The target is an AA9 family lytic polysaccharide monooxygenase from Leotiomyceta.

Target sequence: MKTFAAATLLLATLAEVAQGHYIFQYLTANGAKGAKYQNVRTNSNYNSPVTSLSSNDLRCNVGASSGGGNTTTVSVAAGSSVSFTADTAVYHQGPVSFYMTKVSDAVAADGSTDWFKIKEIGPSFSGGQAKWDMSLTYSVQLPSCISAGDYLLRIEQLGIHNPGSPPQFYVACAQVKVTGGGSGSPKPTVKIPGHVKSSDPGYTANIYNNFNSYIVPGPKVATC

Starting nanobody, numbered sequentially along the chain: QVQLVETGGGLVQAGGSLRLSCAASGNISGILEMGWFRQAPGKQRELVAAIYSDGSTEYADSVKGRFTISRDNTKGSVYLQMNSLKPEDTAVYYCAAAVLVTETRAEDYWGRGTQVTVSS

The predicted pose of the binder on its target:
Amino acid sequence: MKTFAAATLLLATLAEVAQGHYIFQYLTANGAKGAKYQNVRTNSNYNSPVTSLSSNDLRCNVGASSGGGNTTTVSVAAGSSVSFTADTAVYHQGPVSFYMTKVSDAVAADGSTDWFKIKEIGPSFSGGQAKWDMSLTYSVQLPSCISAGDYLLRIEQLGIHNPGSPPQFYVACAQVKVTGGGSGSPKPTVKIPGHVKSSDPGYTANIYNNFNSYIVPGPKVATC
Amino acid sequence: QVQLVETGGGLVQAGGSLRLSCAASGNISGILEMGWFRQAPGKQRELVAAIYSDGSTEYADSVKGRFTISRDNTKGSVYLQMNSLKPEDTAVYYCAAAVLVTETRAEDYWGRGTQVTVSS
Repeated sequence: MKTFAAATLLLATLAEVAQGHYIFQYLTANGAKGAKYQNVRTNSNYNSPVTSLSSNDLRCNVGASSGGGNTTTVSVAAGSSVSFTADTAVYHQGPVSFYMTKVSDAVAADGSTDWFKIKEIGPSFSGGQAKWDMSLTYSVQLPSCISAGDYLLRIEQLGIHNPGSPPQFYVACAQVKVTGGGSGSPKPTVKIPGHVKSSDPGYTANIYNNFNSYIVPGPKVATC
Repeated sequence: QVQLVETGGGLVQAGGSLRLSCAASGNISGILEMGWFRQAPGKQRELVAAIYSDGSTEYADSVKGRFTISRDNTKGSVYLQMNSLKPEDTAVYYCAAAVLVTETRAEDYWGRGTQVTVSS
């Protein structure tokens, strides 16, 4: 066997792999930053985005339809704040959204239940220029009205920096058990996939041309 | 803070080649991504090519196989080799970078652009 065939394959694979993005790996809850993937599900695509609008991988990332053996559920109070931290600051322009879904078991849940959005972060506009929140860590306050029990908590950062290519979904799910709370039923709810459509103006936006307003794709932030 | 300066634009005949260079100055150690964008008259700005800190690349479909992005990490420079140029490649080409401005935040920086004109 000739060594050139192996070298050629290595060169081709390096040239075709789109890596060097980012990935959410940490949850800070109750004032403590967890270990890498302690409360955030692992995935099999490393820092590569999900780009299909119809894939179940939009729920919790590739290969994360359950918590696996080492990802645990952290107890958090309704109304408290938690944070997701990535491996590096987000550096592709685009919105950030947070979702929750109530489940029977946070470790086993596949994300097929109804989701509600609890926060969205779009760009700010000043002096005719858009500024995106491109941070290492993103925080969200859990609604005080939600019922106690197991939830998946999902962060989504949608990279829309490359017009003409599919937008890039950077997603991760944390496993949480909500304590306290109320009897609220947050609305609206959606299924994932299906929460973002190819026709949504915020999904199809070209951020480099006459960009002076933005509608974050997905449902409205839920209320009780 | 980072400043980006593009060079290498000009007039070229269809089928020809050009090489664009972008020099970064300032705090170049924080650069996460560099890329080339273009805007033709009456058209929307579009990505041409991007290169990430790990050396991986992305290309617009319209330039795949003809254009090659590369960079020199030590100088904070990025290059675009443009071969088999077509009249539809005529545009102002912009260098852009995503840069860590603190340990926890990134920001975008842009050059002023360089004109590429491909004549038939």

The structures and binding effects below, however plausible, were computed and not measured.

## Trial 1: Position 32

Tyrosine went in place of the binder's Leu32, a CDR1 residue resting against the target's Tyr91. The predicted interaction lost much of its strength against the starting design. No reliable pose emerged, so a poor fit for the larger, rigid ring was only a guess.

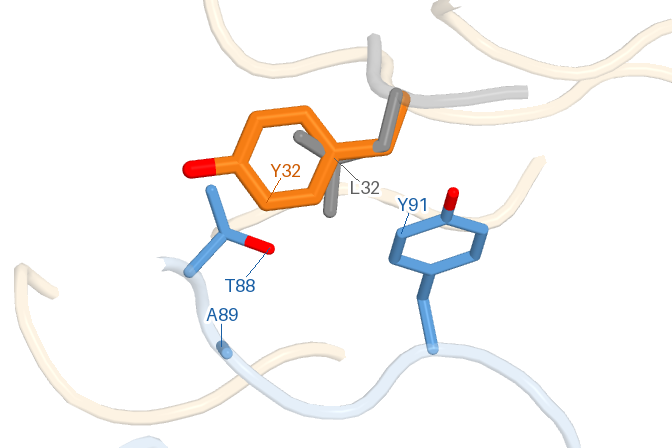
Tyrosine in place of Leu32 near target Thr88, Ala89 and Tyr91, with the old side chain gray, the new one orange and target residues blue. Only one of the repeated predictions is pictured each time, with dashes for its possible hydrogen bonds; a bond that most other predictions lack is treated as absent in the text.

## Trial 2: Position 32

Tryptophan was tried in place of the same Leu32, beside target Tyr91. After this mutation, the binder was predicted to hold on far more loosely than the starting design. Again the model settled on no pose, and the two aromatics together suggested limited room here. Leucine stayed.

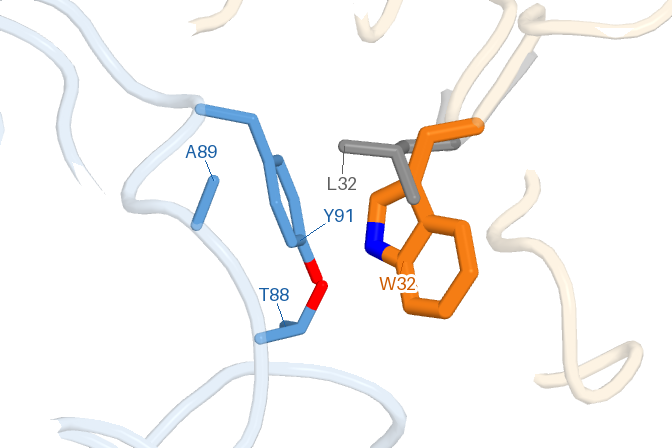
Tryptophan in place of Leu32, near target Thr88, Ala89 and Tyr91.

## Trial 3: Positions 98, 104 and 108

CDR3 received isoleucine in place of Ala98, alanine in place of Thr104 and glutamate in place of Asp108. Ala98 had touched target Tyr91, Thr104 had leaned on Leu136 and formed a backbone hydrogen bond with it, and Asp108 had hydrogen-bonded to Gln93.

By the model's reckoning, this variant was a stronger binder, and it became the working design. Ile98 met Tyr91, and both hydrogen bonds survived. The binder's Glu33 stopped packing on Tyr91, while its Arg105 no longer sat near the like-charged target Lys131. More hydrophobic surface or less repulsion could have helped, but no single mutation could be credited.

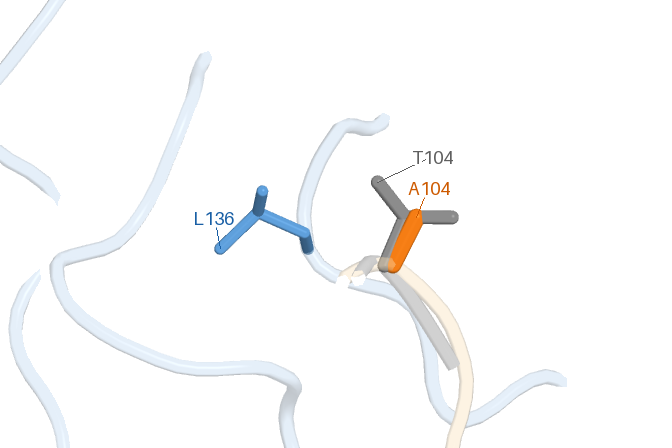
Alanine in place of Thr104, beside target Leu136.

## Trial 4: Positions 54, 104 and 105

Alanine went in place of Asp54 in CDR2, valine in place of Ala104 and asparagine in place of Arg105. Asp54 had grazed target Gln19, Ala104 had bonded to the Leu136 backbone, and Arg105 had brushed Ala89, Met134 and Ser135.

The predicted binding verdict was strongly unfavorable, leaving the working design unchanged. With no dependable pose, there were no contacts to explain why.

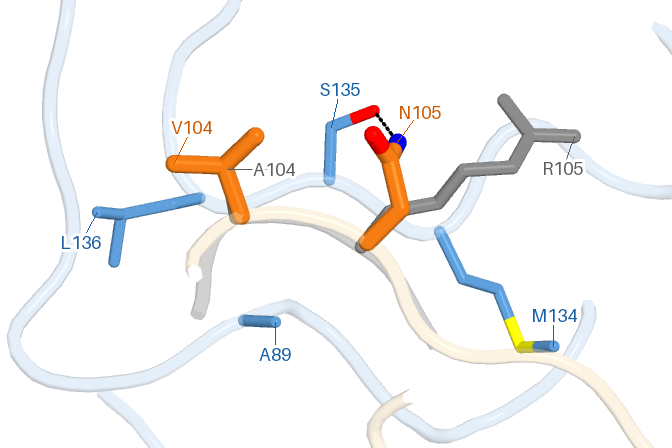
Valine in place of Ala104 and asparagine in place of Arg105, near target Ala89, Met134, Ser135 and Leu136.

## Trial 5: Positions 52 and 107

Serine went in place of Tyr52 in CDR2, and aspartate in place of Glu107 in CDR3. By then Tyr52 only skimmed target His92, and Glu107 lay loosely by Lys131 and Met134.

Predicted binding strength grew, and both mutations entered the working design. Ser52 lay against Tyr91, and Asp107 formed a salt bridge with Lys131. The binder's Glu33 regained its contact with Tyr91 and hydrogen-bonded to His92, while its Glu58 bonded to His161. Removing a bulky, little-used ring may have let the binder sit closer, though the salt bridge could also have contributed.

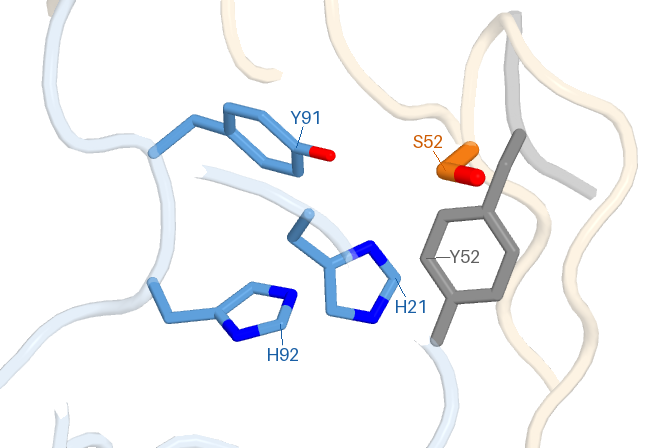
Serine in place of Tyr52, near target His21, Tyr91 and His92.

## Trial 6: Positions 30, 53 and 107

This trial put alanine in place of Gly30 in CDR1, valine in place of Ser53 in CDR2 and glutamate back in place of Asp107. Neither Gly30 nor Ser53 had a lasting target contact, whereas Asp107 paired with Lys131.

So edited, the binder was expected to bind more strongly, and all three mutations joined the working design. Ala30 made no steady contact, Glu107 kept the salt bridge, and Val53 reached Tyr91. That added hydrophobic contact was the likeliest explanation, though it was not tested alone.

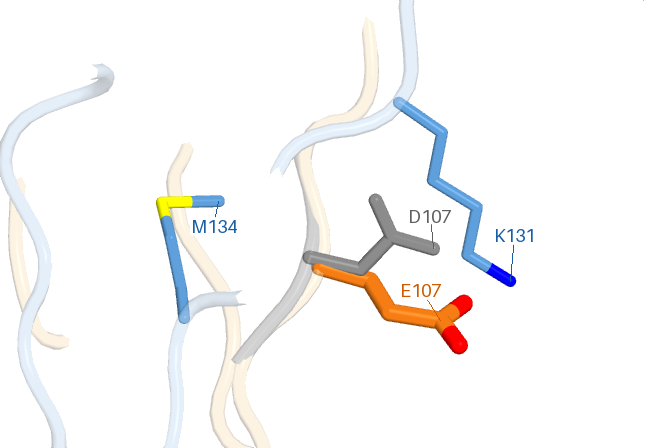
Glutamate in place of Asp107, near target Lys131 and Met134.

## Trial 7: Positions 33, 98 and 108

Lysine went in place of Glu33 in CDR1, serine in place of Ile98 and methionine in place of Glu108. Glu33 had touched target Tyr91 and hydrogen-bonded to His92, Ile98 had contacted Tyr91 and Met134, and Glu108 had bonded to Gln93.

The modelled interaction lost considerable strength against the working design, which was retained. Lys33 preserved the old contacts, but Ser98 traded hydrophobic packing for a bond to the Tyr91 backbone, and Met108 lost the Gln93 bond. The binder's Ser52 and Val53 left Tyr91, and Arg105 again approached Lys131. Thinner packing and renewed repulsion were both plausible causes.

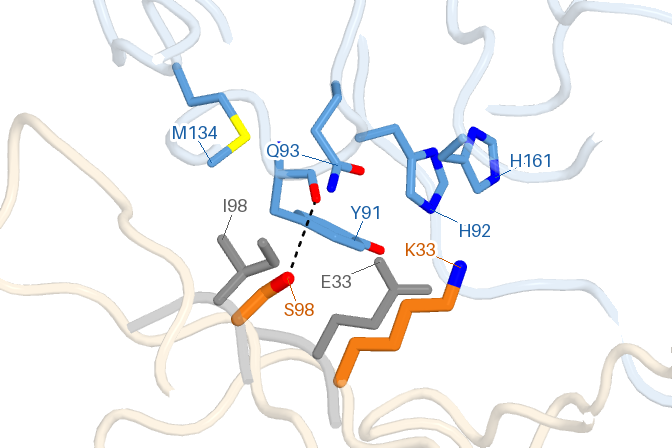
Lysine in place of Glu33 and serine in place of Ile98, near target Tyr91, His92, Gln93, Met134 and His161.

## Trial 8: Positions 32, 52 and 108

Phenylalanine went in place of Leu32, asparagine in place of Ser52 and serine in place of Glu108. The first two old residues had rested on target Tyr91, and the third had bonded to Gln93.

After these mutations, the predicted hold was much looser, and none was kept. Phe32 still touched Tyr91 and Asn52 hydrogen-bonded to it, but Ser108 hardly reached Gln93. Val53 lost Tyr91, Ile98 lost Met134, and the backbone bond from framework Arg45 moved from target Asn209 to Asn206. Another ring at position 32 may have displaced its neighbours, although the other mutations clouded that reading.

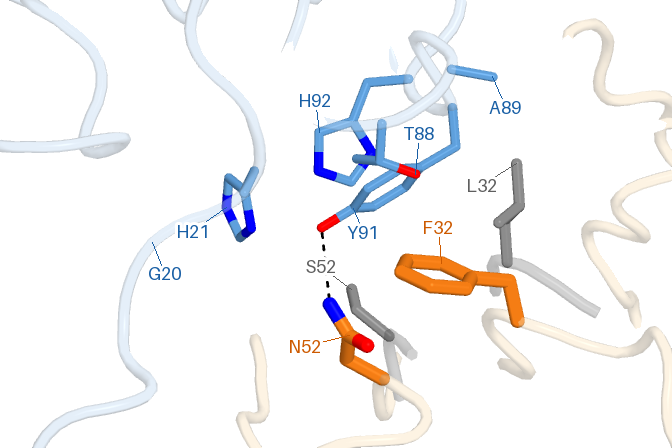
Asparagine in place of Ser52 and phenylalanine in place of Leu32, near target Gly20, His21, Thr88, Ala89, Tyr91 and His92.

## Trial 9: Positions 33 and 108

Phenylalanine went in place of Glu33, which had contacted target Tyr91 and His92, and tyrosine in place of Glu108, the partner of Gln93.

By the model's reckoning, this was a far weaker binder than the working design, and it was dropped. Phe33 lay against Tyr91 and His92 without the hydrogen bond, while Tyr108 still bonded to Gln93. However, Val53 parted from Tyr91, Ile98 from Met134 and Arg45 from Asn209. The added bulk may have unsettled the wider fit.

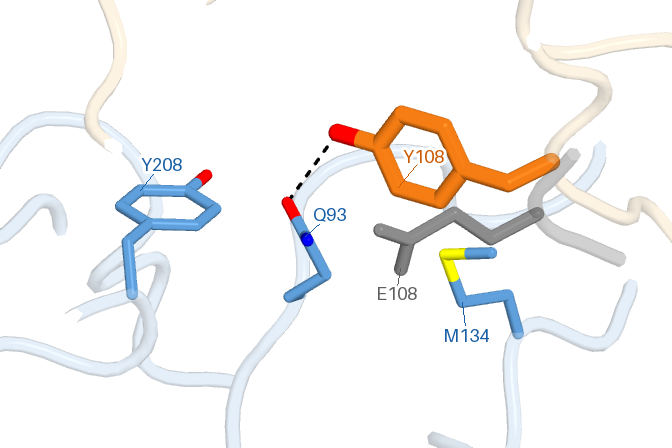
Tyrosine in place of Glu108, near target Gln93, Met134 and Tyr208.

## Trial 10: Position 33

Tyrosine alone went in place of Glu33, which packed against target Tyr91 and hydrogen-bonded to His92.

The computed binding verdict was favorable, and this became the working design. Tyr33 lay against Tyr91, His92 and His161, though the His92 hydrogen bond and Ser52's contact with Tyr91 disappeared. A broad ring with a polar tip apparently suited this cluster of target rings better than a carboxylate.

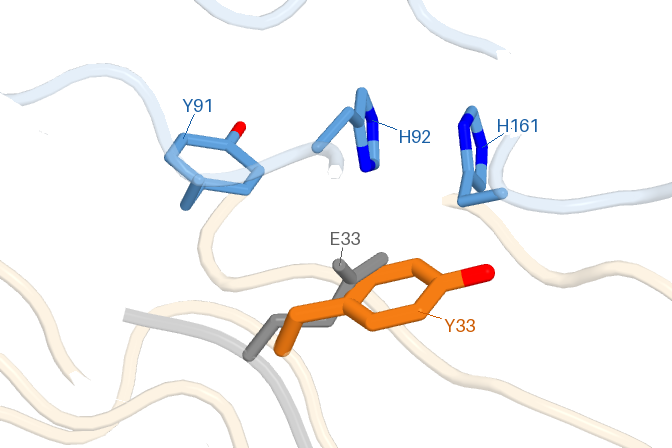
Tyrosine in place of Glu33, near target Tyr91, His92 and His161.

## Trial 11: Positions 54, 56 and 107

Tyrosine went in place of Asp54, asparagine in place of Ser56 in CDR2 and threonine in place of Glu107. Asp54 had brushed target Gln19, Gly20 and His21, Ser56 had rested on Gln19, and Glu107 now only grazed Lys131 and Met134.

Predicted binding strength shrank sharply, so the working design stood. Tyr54 pressed on Gly20 and His21, Asn56 bonded to the Gly20 backbone, and Thr107 merely skimmed Met134. The pose shifted, bringing the binder's Glu58 against His161 and Gln168 but separating framework Trp110 from target Tyr208. The new CDR2 contacts may have come at the expense of that framework packing.

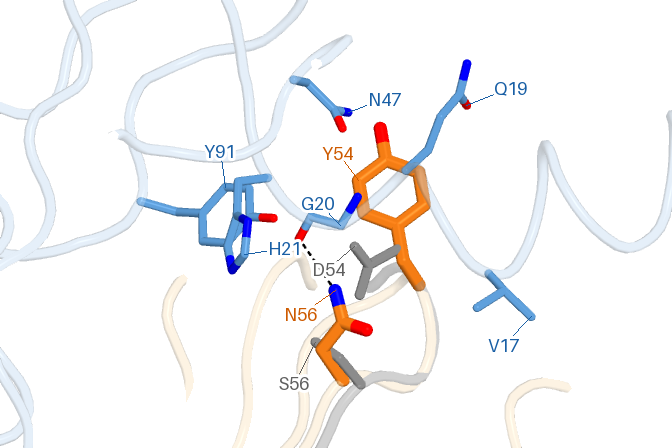
Tyrosine in place of Asp54 and asparagine in place of Ser56, near target Val17, Gln19, Gly20, His21, Asn47 and Tyr91.

## Trial 12: Positions 33, 54 and 104

Phenylalanine went in place of Tyr33, leucine in place of Asp54 and arginine in place of Ala104. Tyr33 had spanned target Tyr91, His92 and His161, Asp54 had lain loosely along Gln19 to His21, and Ala104 had bonded to the Leu136 backbone.

Edited this way, the binder was expected to bind far less strongly, and the mutations were discarded. Arg104 kept the backbone bond, packed against Leu136 and bonded to Thr137. Leu54 made only glancing contacts, and Phe33 retained just a faint touch on His92. Losing that ring packing probably mattered, hinting at a role for the tyrosine hydroxyl without isolating it.

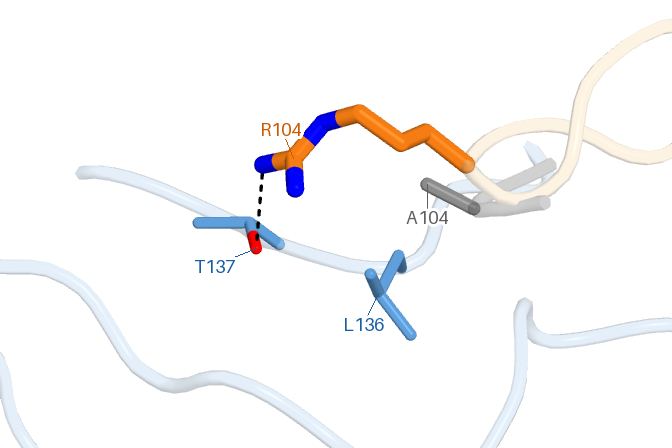
Arginine in place of Ala104 near target Leu136 and Thr137, with the old binder overlaid on the new pose.

## Trial 13: Positions 53, 104 and 108

Serine went in place of Val53, glutamate in place of Ala104 and methionine in place of Glu108. The old residues had engaged target Tyr91, Leu136 and Gln93, respectively.

The predicted interaction lost strength against the working design, which carried on. Glu104 kept the backbone bond and leaned on Leu136, and Ser52 returned to Tyr91. But Ser53 had no stable contact, and Met108 touched Gln93 without hydrogen bonding. Either loss could have explained the decline.

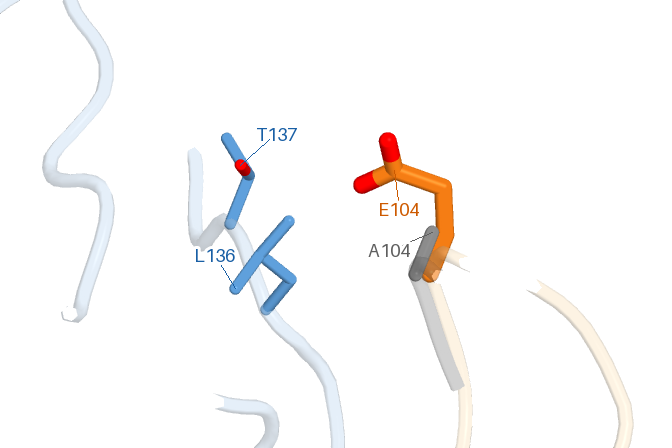
Glutamate in place of Ala104, near target Leu136 and Thr137.

## Trial 14: Position 54

Glycine went in place of Asp54, which lightly touched target Gln19, Gly20 and His21.

After this mutation, the binder was predicted to hold on about as tightly as the working design, and aspartate stayed. Gly54 skimmed Val17 through Gly20, while the binder's Ser52 gained packing and a hydrogen bond with the Gly20 backbone. The aspartate side chain seemed dispensable.

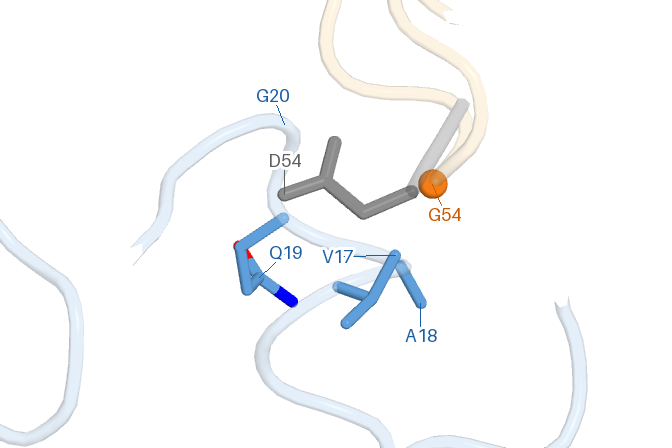
Glycine in place of Asp54 near target Val17, Ala18, Gln19 and Gly20, with the old binder overlaid on the new pose.

## Trial 15: Position 107

Tryptophan went in place of Glu107, at the fringe of target Lys131 and Met134.

By the model's reckoning, the variant was a much weaker binder, and it was set aside. No trustworthy pose was found. The large ring may not have fitted here, however little the glutamate touched.

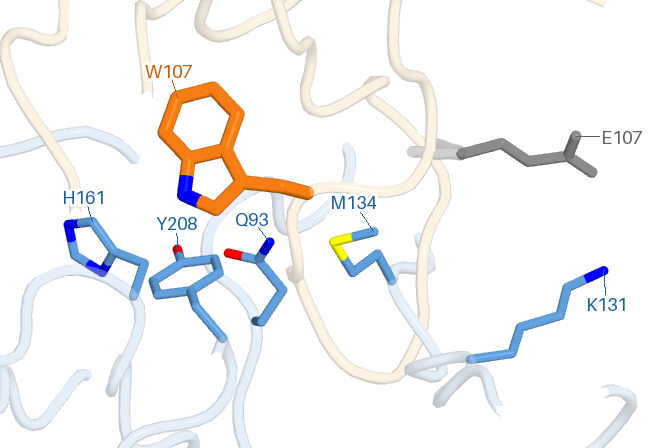
Tryptophan in place of Glu107 near target Gln93, Lys131, Met134, His161 and Tyr208, with the variant overlaid on the earlier design's pose.

## Trial 16: Position 107

Glutamine went in place of the same Glu107, which grazed target Lys131 and Met134.

The predicted binding verdict was neutral, and the working design kept glutamate. Gln107, similar in size but uncharged, only brushed Met134. Size therefore seemed to matter more than charge here.

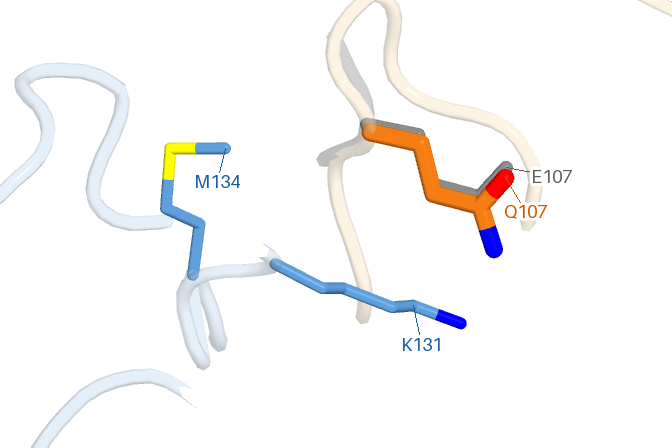
Glutamine in place of Glu107, near target Lys131 and Met134.

## What the predictions favor

The best design came from trial 10, with a confidently modelled interface and far stronger predicted binding than the start. It carried the new residues Ala30, Tyr33, Ser52, Val53, Ile98, Ala104 and Glu108.

Final sequence: QVQLVETGGGLVQAGGSLRLSCAASGNISAILYMGWFRQAPGKQRELVAAISVDGSTEYADSVKGRFTISRDNTKGSVYLQMNSLKPEDTAVYYCAAIVLVTEARAEEYWGRGTQVTVSS

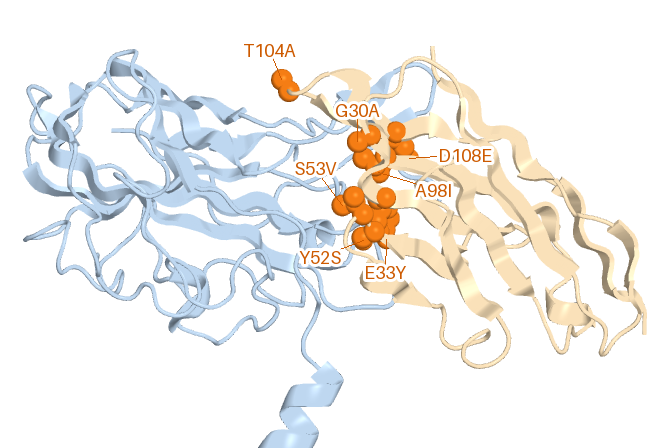
The final complex, with the target pale blue, the binder pale orange and side chains differing from the start as orange spheres.

Above all, the predictions favored surrounding target Tyr91. The binder did so with aliphatic side chains at 32, 53 and 98, the last also reaching Met134, and with tyrosine at 33, which extended to His92 and His161. A small residue at 52 accompanied this arrangement.

In CDR3, Ala104 and Ala106 bonded to target Leu136 and Met134 through the backbone, which needed no large side chains, while Glu108 supplied a polar partner for Gln93. The framework also carried the interface, with Phe37 and Trp110 against target Tyr208, Gln44 and Arg45 at Asn209, and Leu47 joining CDR2's Glu58 at Asn162. Positions 54 and 107 did not appear to need their negative charges.

The clearest things to avoid were tyrosine or tryptophan at 32 and tryptophan at 107. Combined mutations argued more tentatively against phenylalanine at 33, serine at 53 or 98, replacing Glu108, and placing positive charge near target Lys131. New peripheral contacts were not favored when packing on Tyr91 or Tyr208 was lost alongside them.